The starting design is a 123-residue nanobody (VHH) directed at bacterial small ribosomal subunit protein uS15. All structures and binding effects described here come from structure prediction, and none from a laboratory test.

Target sequence: MSITAERKKELMGEFATAKGDTGSPEVQVAILSERIKNLTDHFKDHKKDNHSRRGLLALVSQRRSLLDYLKRKDDVRYQTLIEKLGLRR

Starting design: QLQLVETGGGLVKPGGSLRLSCVVSGFTVSDNFMAWVRQAPGKELEWVSTIFSGAGMTYYEDSVRGRFTISTDNAKNTLYLQMSSLKPEDTAVYYCARGAGIFGSSSGDTDPWGQGTQVTVSS

Backbone model:
Amino acid sequence: MSITAERKKELMGEFATAKGDTGSPEVQVAILSERIKNLTDHFKDHKKDNHSRRGLLALVSQRRSLLDYLKRKDDVRYQTLIEKLGLRR
Amino acid sequence: QLQLVETGGGLVKPGGSLRLSCVVSGFTVSDNFMAWVRQAPGKELEWVSTIFSGAGMTYYEDSVRGRFTISTDNAKNTLYLQMSSLKPEDTAVYYCARGAGIFGSSSGDTDPWGQGTQVTVSS
């Protein structure tokens, strides 16, 4: 479930919208996507972990909220982000 | 250049209230995750609360939920923390920050912040 400080730094550097960006929805969606992936992989081996399932559902919902915000605010930023993350179809 | 300036701290008795302010320049508060963190003397930084006002998302550390309210005034590019029912354990320097420490992580992955604002809760 957790993400290493090194990996988080990599994601922030890759998805930053400007130098030093630690707080944009782009950076946060990238971090959420990594956490979702890690937790999804956890479920392949630990299918009875209901606390982690509730955590996964919360992360997916939060990512959707940020993506919906980006699509409303700036569709170009949204399309760029989902392409970089591979979240389409 | 990014600048975050915290104000509003002070000495208050247990059960009292304070409102902290953080005036931000160099980026738009409503398009960023913003957080309050605090550090009591001799202790590690502790995440307090996070807001993303663009999507109406707020998060609180368990010990402050129900007592503290994070908010923004986007026209003034300003972040607030309304603190009520203050306890001696809330005594700390409070910093505002832009950061990736969303969803209850114990410490924010935030940029350096200013000198903060002192909150002292004592009888």

Numbering runs sequentially along each chain, without an antibody scheme. Residues belong to the binder unless marked as the target's.

The nanobody sits across a helical surface and a neighbouring loop, target residues 20 to 24. In CDR2, Phe52 rests against target Pro25, Leu66 and Tyr69, Met57 against target Gln62 and Leu66, and Tyr59 against target Gln62. In CDR1, Asp31 forms a hydrogen bond with target Tyr69 and a salt bridge with target Arg77, while Phe33 lies against target Gln28 and Leu66. Asn32, Phe33, Arg98 and Ala100 hydrogen bond to the backbone of the target loop. Further along CDR3, Ile102 and Phe103 meet target Leu32, and Asp109 pairs with target Lys8.

Each candidate is compared with the baseline, the best design up to that point.

## Candidate 1

Introducing p.Phe52Ile + p.Tyr59Ala into the binder decreases its predicted affinity for the target. The variant cannot be placed reliably, so its contacts are unknown. Isoleucine lacks the flat ring that meets target Pro25, Leu66 and Tyr69, and alanine is probably too short to reach target Gln62. Either loss could be responsible.

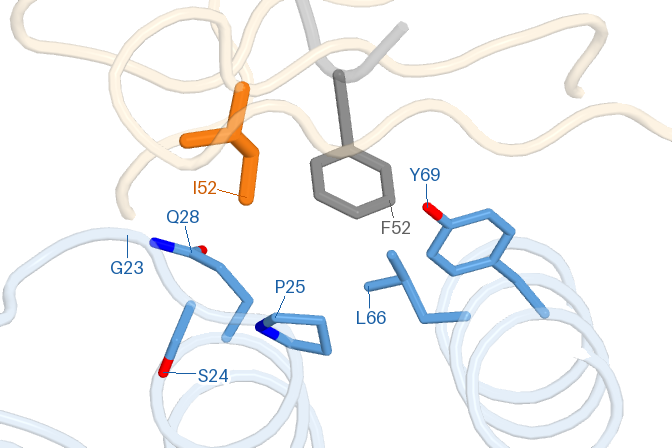
The p.Phe52Ile change near target Pro25, Leu66 and Tyr69, with the old side chain gray, the new one orange and target residues blue. Each close-up shows one of several predicted models, with close polar atoms joined by dashes; the discussion ignores those that don't recur across predictions.

## Candidate 2

The p.Phe103Leu variant, built from the baseline, is predicted to bind neither more strongly nor more weakly. Where phenylalanine leans on target Leu32, leucine lies against target Arg35, Leu59 and Gln62. One set of packing contacts seems to compensate for the other, and the baseline keeps Phe103.

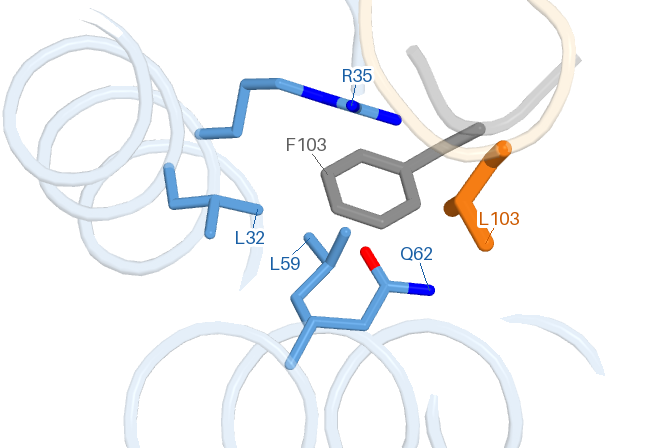
The p.Phe103Leu change with target Leu32, Arg35, Leu59 and Gln62.

## Candidate 3

Should p.Phe52Met + p.Ala55Ile + p.Ile102Phe be adopted, the target is expected to be held more weakly. No dependable binding arrangement emerges. Flexible methionine replaces the ring at 52, while bulk is added at Ala55, which grazes target Ser65 and Tyr69, and at Ile102, beside target Leu32. Lost packing and crowding are both plausible causes.

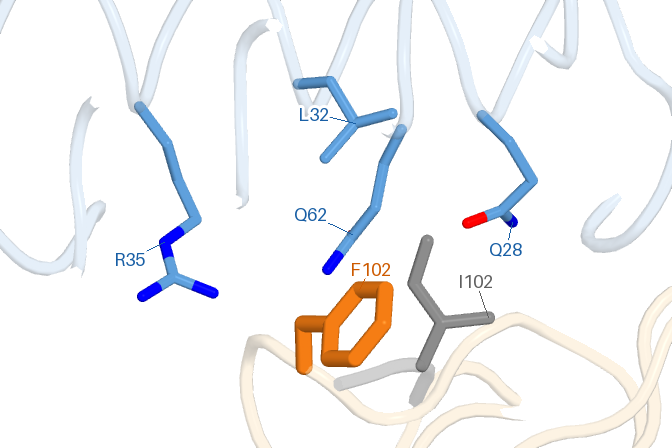
The p.Ile102Phe change with target Gln28, Leu32, Arg35 and Gln62.

## Candidate 4

Introducing p.Tyr59Phe + p.Ala100Phe + p.Ser105Asp lowers the computed affinity, and the binder's position becomes uncertain. Ala100 bonds backbone to backbone with target Thr22, an approach that may leave little room for a ring. The variant also drops a hydroxyl from the residue beside target Gln62 and adds a charge at 105, which has no regular partner in the baseline, so the cause is not isolated.

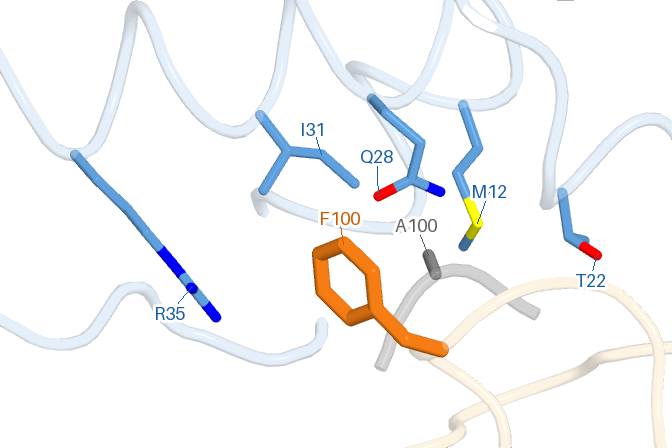
The p.Ala100Phe change with target Met12, Thr22, Gln28, Ile31 and Arg35.

## Candidate 5

The p.Ser30Tyr + p.Asp31Val variant is modelled as a weaker binder than the baseline, with no trustworthy placement. Valine can supply neither the hydrogen bond to target Tyr69 nor the salt bridge to target Arg77, which is a likely cost. Ser30 only brushes target Tyr69, but a bulky tyrosine there may also contribute.

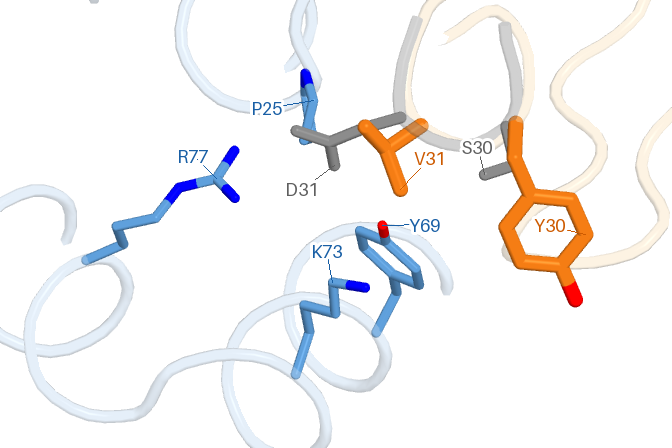
The p.Ser30Tyr + p.Asp31Val variant laid onto the earlier design's pose, with target Pro25, Tyr69, Lys73 and Arg77.

## Candidate 6

Should p.Asp31Leu + p.Ala100Leu be adopted, the predicted hold on the target weakens. The new contacts cannot be read with confidence. Position 31 again loses the carboxylate that serves target Tyr69 and Arg77, and position 100 again grows next to target Thr22. This fits both earlier explanations without separating them.

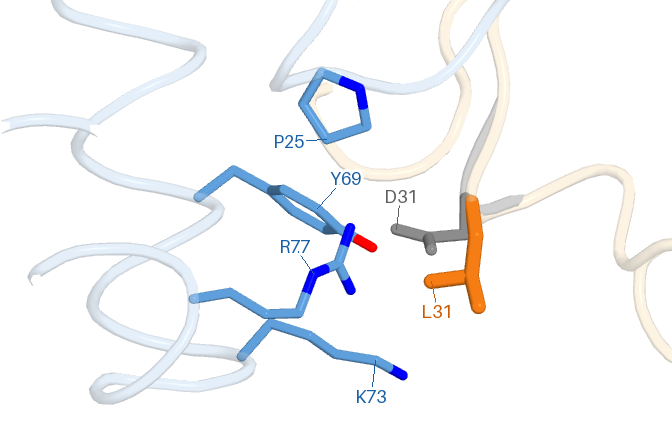
The p.Asp31Leu change laid onto the earlier design's pose, with target Pro25, Tyr69, Lys73 and Arg77.

## Candidate 7

Introducing p.Ser30Glu + p.Ser106Val increases the predicted affinity, and both changes enter the baseline. Glu30 skims target Tyr69 just as serine does, and position 106 has no lasting contact in either form. The gain in contact is next door, where Asp31 now also nestles against target Tyr69. The benefit may be indirect, since the changed residues' own contacts do not explain it.

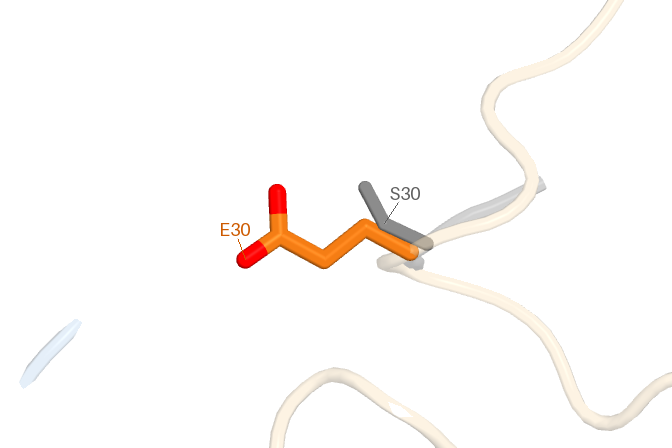
The p.Ser30Glu change, with no target residue close enough to be drawn.

## Candidate 8

Built from this baseline, the p.Ser107Leu variant is the weaker binder in the prediction. Neither side chain at 107 engages the target consistently, yet Asp109 loses both its salt bridge and its packing with target Lys8. Leucine may reshape CDR3 enough to pull that charge pair apart.

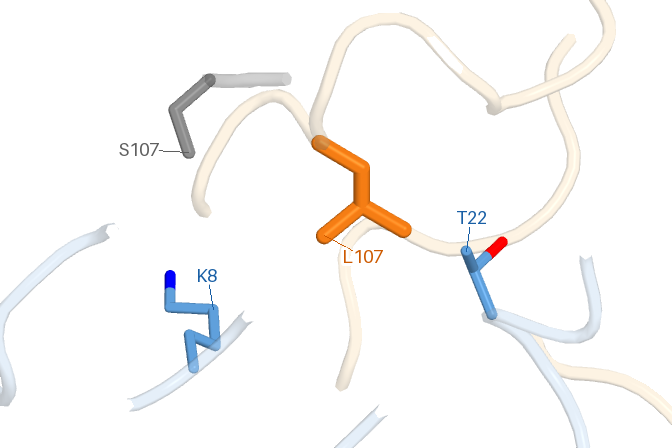
The p.Ser107Leu change with target Lys8 and Thr22.

## Candidate 9

Should p.Phe52Ile be adopted alone, the target is expected to be held far more weakly. The binder no longer settles into a reliable position, and here a single change is responsible. Isoleucine is also hydrophobic, so the patch formed by target Pro25, Leu66 and Tyr69 appears to need the reach and flat face of the phenyl ring.

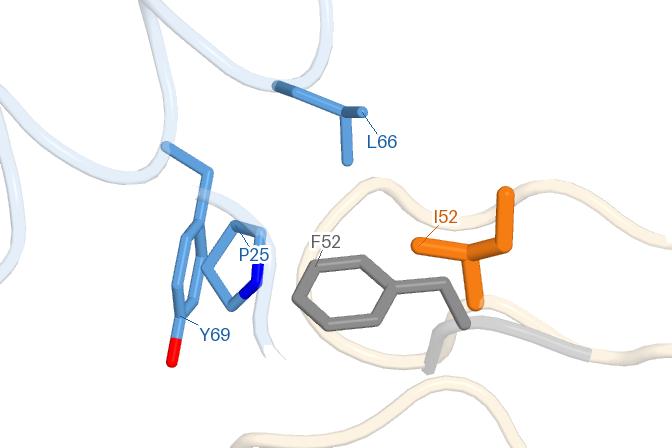
The p.Phe52Ile variant laid onto the earlier design's pose, with target Pro25, Leu66 and Tyr69.

## Candidate 10

Introducing p.Ile102Ser + p.Phe103Trp leaves the computed affinity about the same, and the baseline stands. In the baseline, Ile102 contacts target Leu32 and Gln62, and Phe103 contacts target Leu32 and Arg35. Neither replacement keeps a regular partner, and Asp109 loses its packing against target Lys8. The contacts do not account for the even result, though it suggests that this hydrophobic pair contributes little.

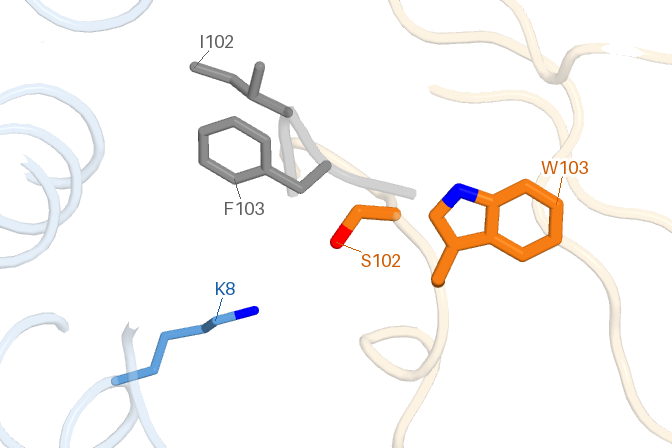
The p.Ile102Ser + p.Phe103Trp changes with target Lys8, the old binder laid onto the new pose.

## Candidate 11

The p.Asn32Ser + p.Phe103Val variant is predicted to bind more weakly than the baseline. Asn32 sits snugly on target Gly23, which the shorter serine hardly reaches, and Val103 gives up the contacts with target Leu32 and Arg35. Since candidate 10 tolerates a similar loss at 103, position 32 is the likelier cause, although it is not changed alone.

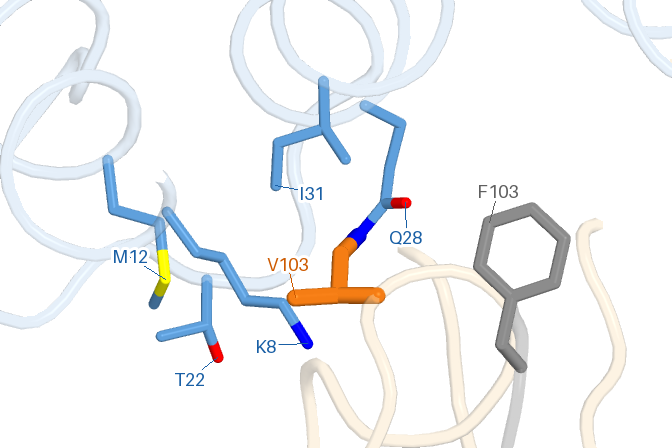
The p.Phe103Val change with target Lys8, Met12, Thr22, Gln28 and Ile31, the old binder laid onto the new pose.

## Candidate 12

Should p.Phe52Tyr + p.Phe103Tyr be adopted, the modelled hold on the target is much weaker, with no well-defined complex. Each ring gains only a hydroxyl. Against target Pro25, Leu66 and Tyr69, that group may crowd the site or be buried without a partner. A penalty at 103, near target Leu32 and Arg35, is also possible.

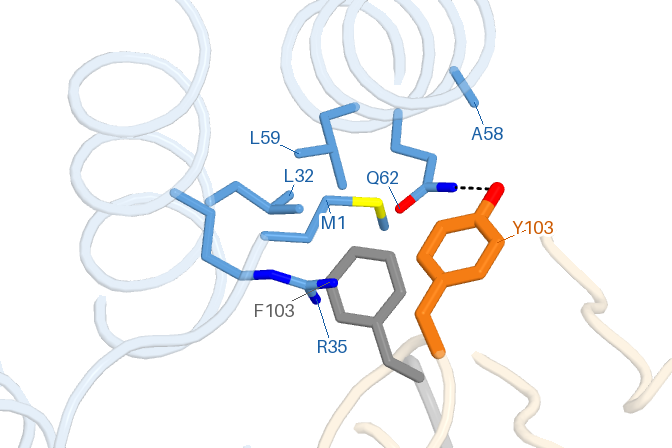
The p.Phe103Tyr change with target Leu32, Arg35, Leu59 and Gln62.

## Candidate 13

Introducing p.Phe103Leu + p.Val106Ser + p.Thr110Leu raises the predicted affinity. All three are carried forward, returning 106 to serine. Leu103 trades packing against target Leu32 and Arg35 for glancing contact with target Arg35 and Gln62. Position 110 loses its faint touch on target Thr22, and 106 remains unengaged. Elsewhere, Arg98 gains a hydrogen bond to target Thr22, while Asp31 loses its packing against target Tyr69. CDR3 may sit better on the target loop, but no single change can be credited.

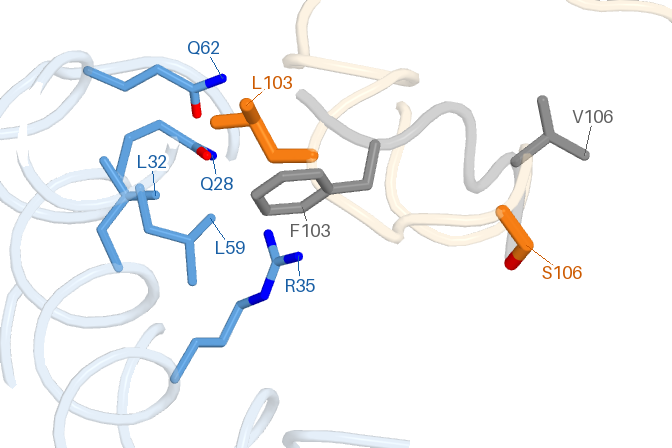
The p.Phe103Leu + p.Val106Ser changes with target Gln28, Leu32, Arg35, Leu59 and Gln62.

## Candidate 14

The p.Thr28Ser + p.Ile102His variant is computed to be the stronger binder and becomes the baseline. By this stage Ile102 has no persistent contact, whereas histidine hydrogen bonds to target Gln62, whose amide suits a polar partner. Packing also appears between Asp31 and target Tyr69, Ala100 and target Gln28, and Leu103 and target Arg35. Position 28 makes no stable contact before or after, so His102 offers the more direct explanation, though its effect is not isolated.

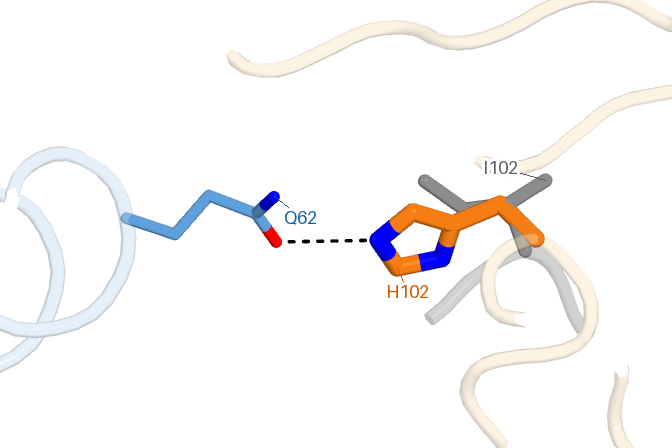
The p.Ile102His change with target Gln62.

## Candidate 15

Should p.Phe52Leu + p.His102Ile be adopted, the target is predicted to be held far more weakly. Leu52 loses target Pro25 and only grazes target Leu66 and Tyr69, while Ile102 cannot keep the hydrogen bond to target Gln62. Gly54 also loses a backbone hydrogen bond to target Arg72, and packing is lost between Asp31 and target Tyr69 and between Met57 and target Gln62. A new contact from Ala55 to target Tyr69 apparently cannot offset this wider loosening.

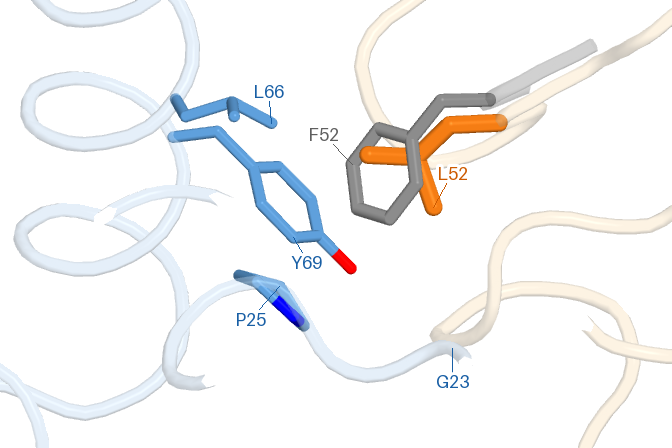
The p.Phe52Leu change with target Gly23, Pro25, Leu66 and Tyr69.

## Candidate 16

Introducing p.Phe33Asn + p.Phe52Tyr sharply decreases the modelled affinity and leaves the placement unresolved. Phe33 covers target Gly23, Gln28 and Leu66 and shares a backbone hydrogen bond with that glycine. Asparagine could in principle keep the bond but offers much less nonpolar surface. With the hydroxyl added at 52, both rings flanking target Leu66 are altered, and either change could be costly.

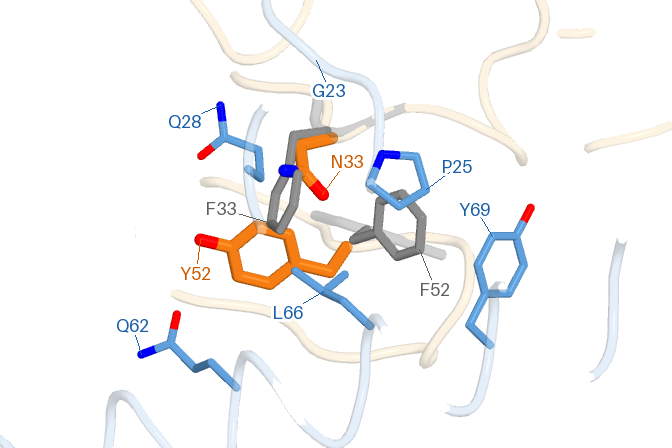
The p.Phe33Asn + p.Phe52Tyr variant laid onto the earlier design's pose, with target Gly23, Pro25, Gln28, Leu66 and Tyr69.

## Candidate 17

The p.Asp111Asn variant is predicted to bind more strongly than the baseline, and the change is kept. Asn111 retains the backbone hydrogen bond to target Thr22 and adds a bond to the backbone of target Gly20, although Arg98 loses a hydrogen bond to target Thr22. Unlike a carboxylate, the amide can donate a hydrogen bond to a backbone carbonyl, which probably explains the gain.

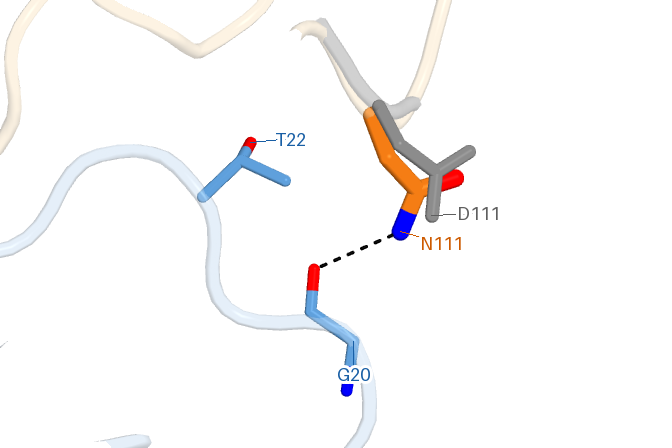
The p.Asp111Asn change with target Gly20 and Thr22.

## The best design

Candidate 17 is the best overall, with a confidently modelled interface and far better predicted binding than the start. It carries p.Thr28Ser + p.Ser30Glu + p.Ile102His + p.Phe103Leu + p.Thr110Leu + p.Asp111Asn.

Final design: QLQLVETGGGLVKPGGSLRLSCVVSGFSVEDNFMAWVRQAPGKELEWVSTIFSGAGMTYYEDSVRGRFTISTDNAKNTLYLQMSSLKPEDTAVYYCARGAGHLGSSSGDLNPWGQGTQVTVSS

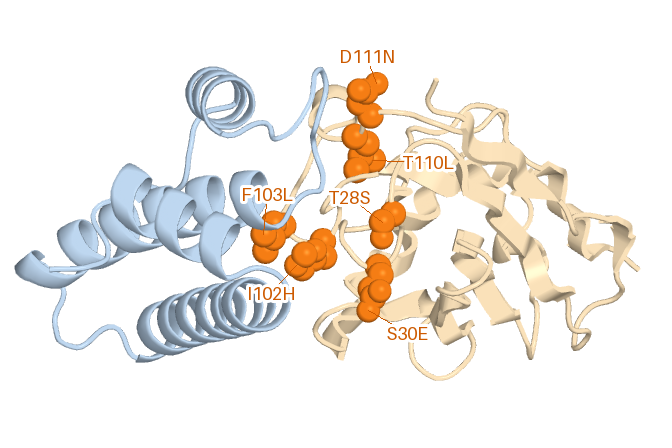
The whole final complex, with the target pale blue, the binder pale orange and side chains that differ from the start as orange spheres.

## What this target wants

The predictions most clearly favor phenylalanine at 52, against target Pro25, Leu66 and Tyr69. Phe33, Met57 and Tyr59 extend that packing toward target Gln28 and Gln62. Around this core they favor polar partners: Asp31 for target Tyr69 and Arg77, His102 for target Gln62, and Asp109 for target Lys8. The backbone of the target loop suits hydrogen bond donors, supplied by Asn32, Arg98 and Asn111. Position 103 is more forgiving, with leucine serving about as well as phenylalanine.

The predictions disfavor every variant with an aliphatic residue, methionine or tyrosine at 52, though only isoleucine is tried alone. On the evidence of combined changes, they also argue against hydrophobic residues at 31, smaller ones at 32 or 33, and bulk at 100. They disfavor leucine at 107 too, where a residue with no stable contact of its own can cost a nearby salt bridge.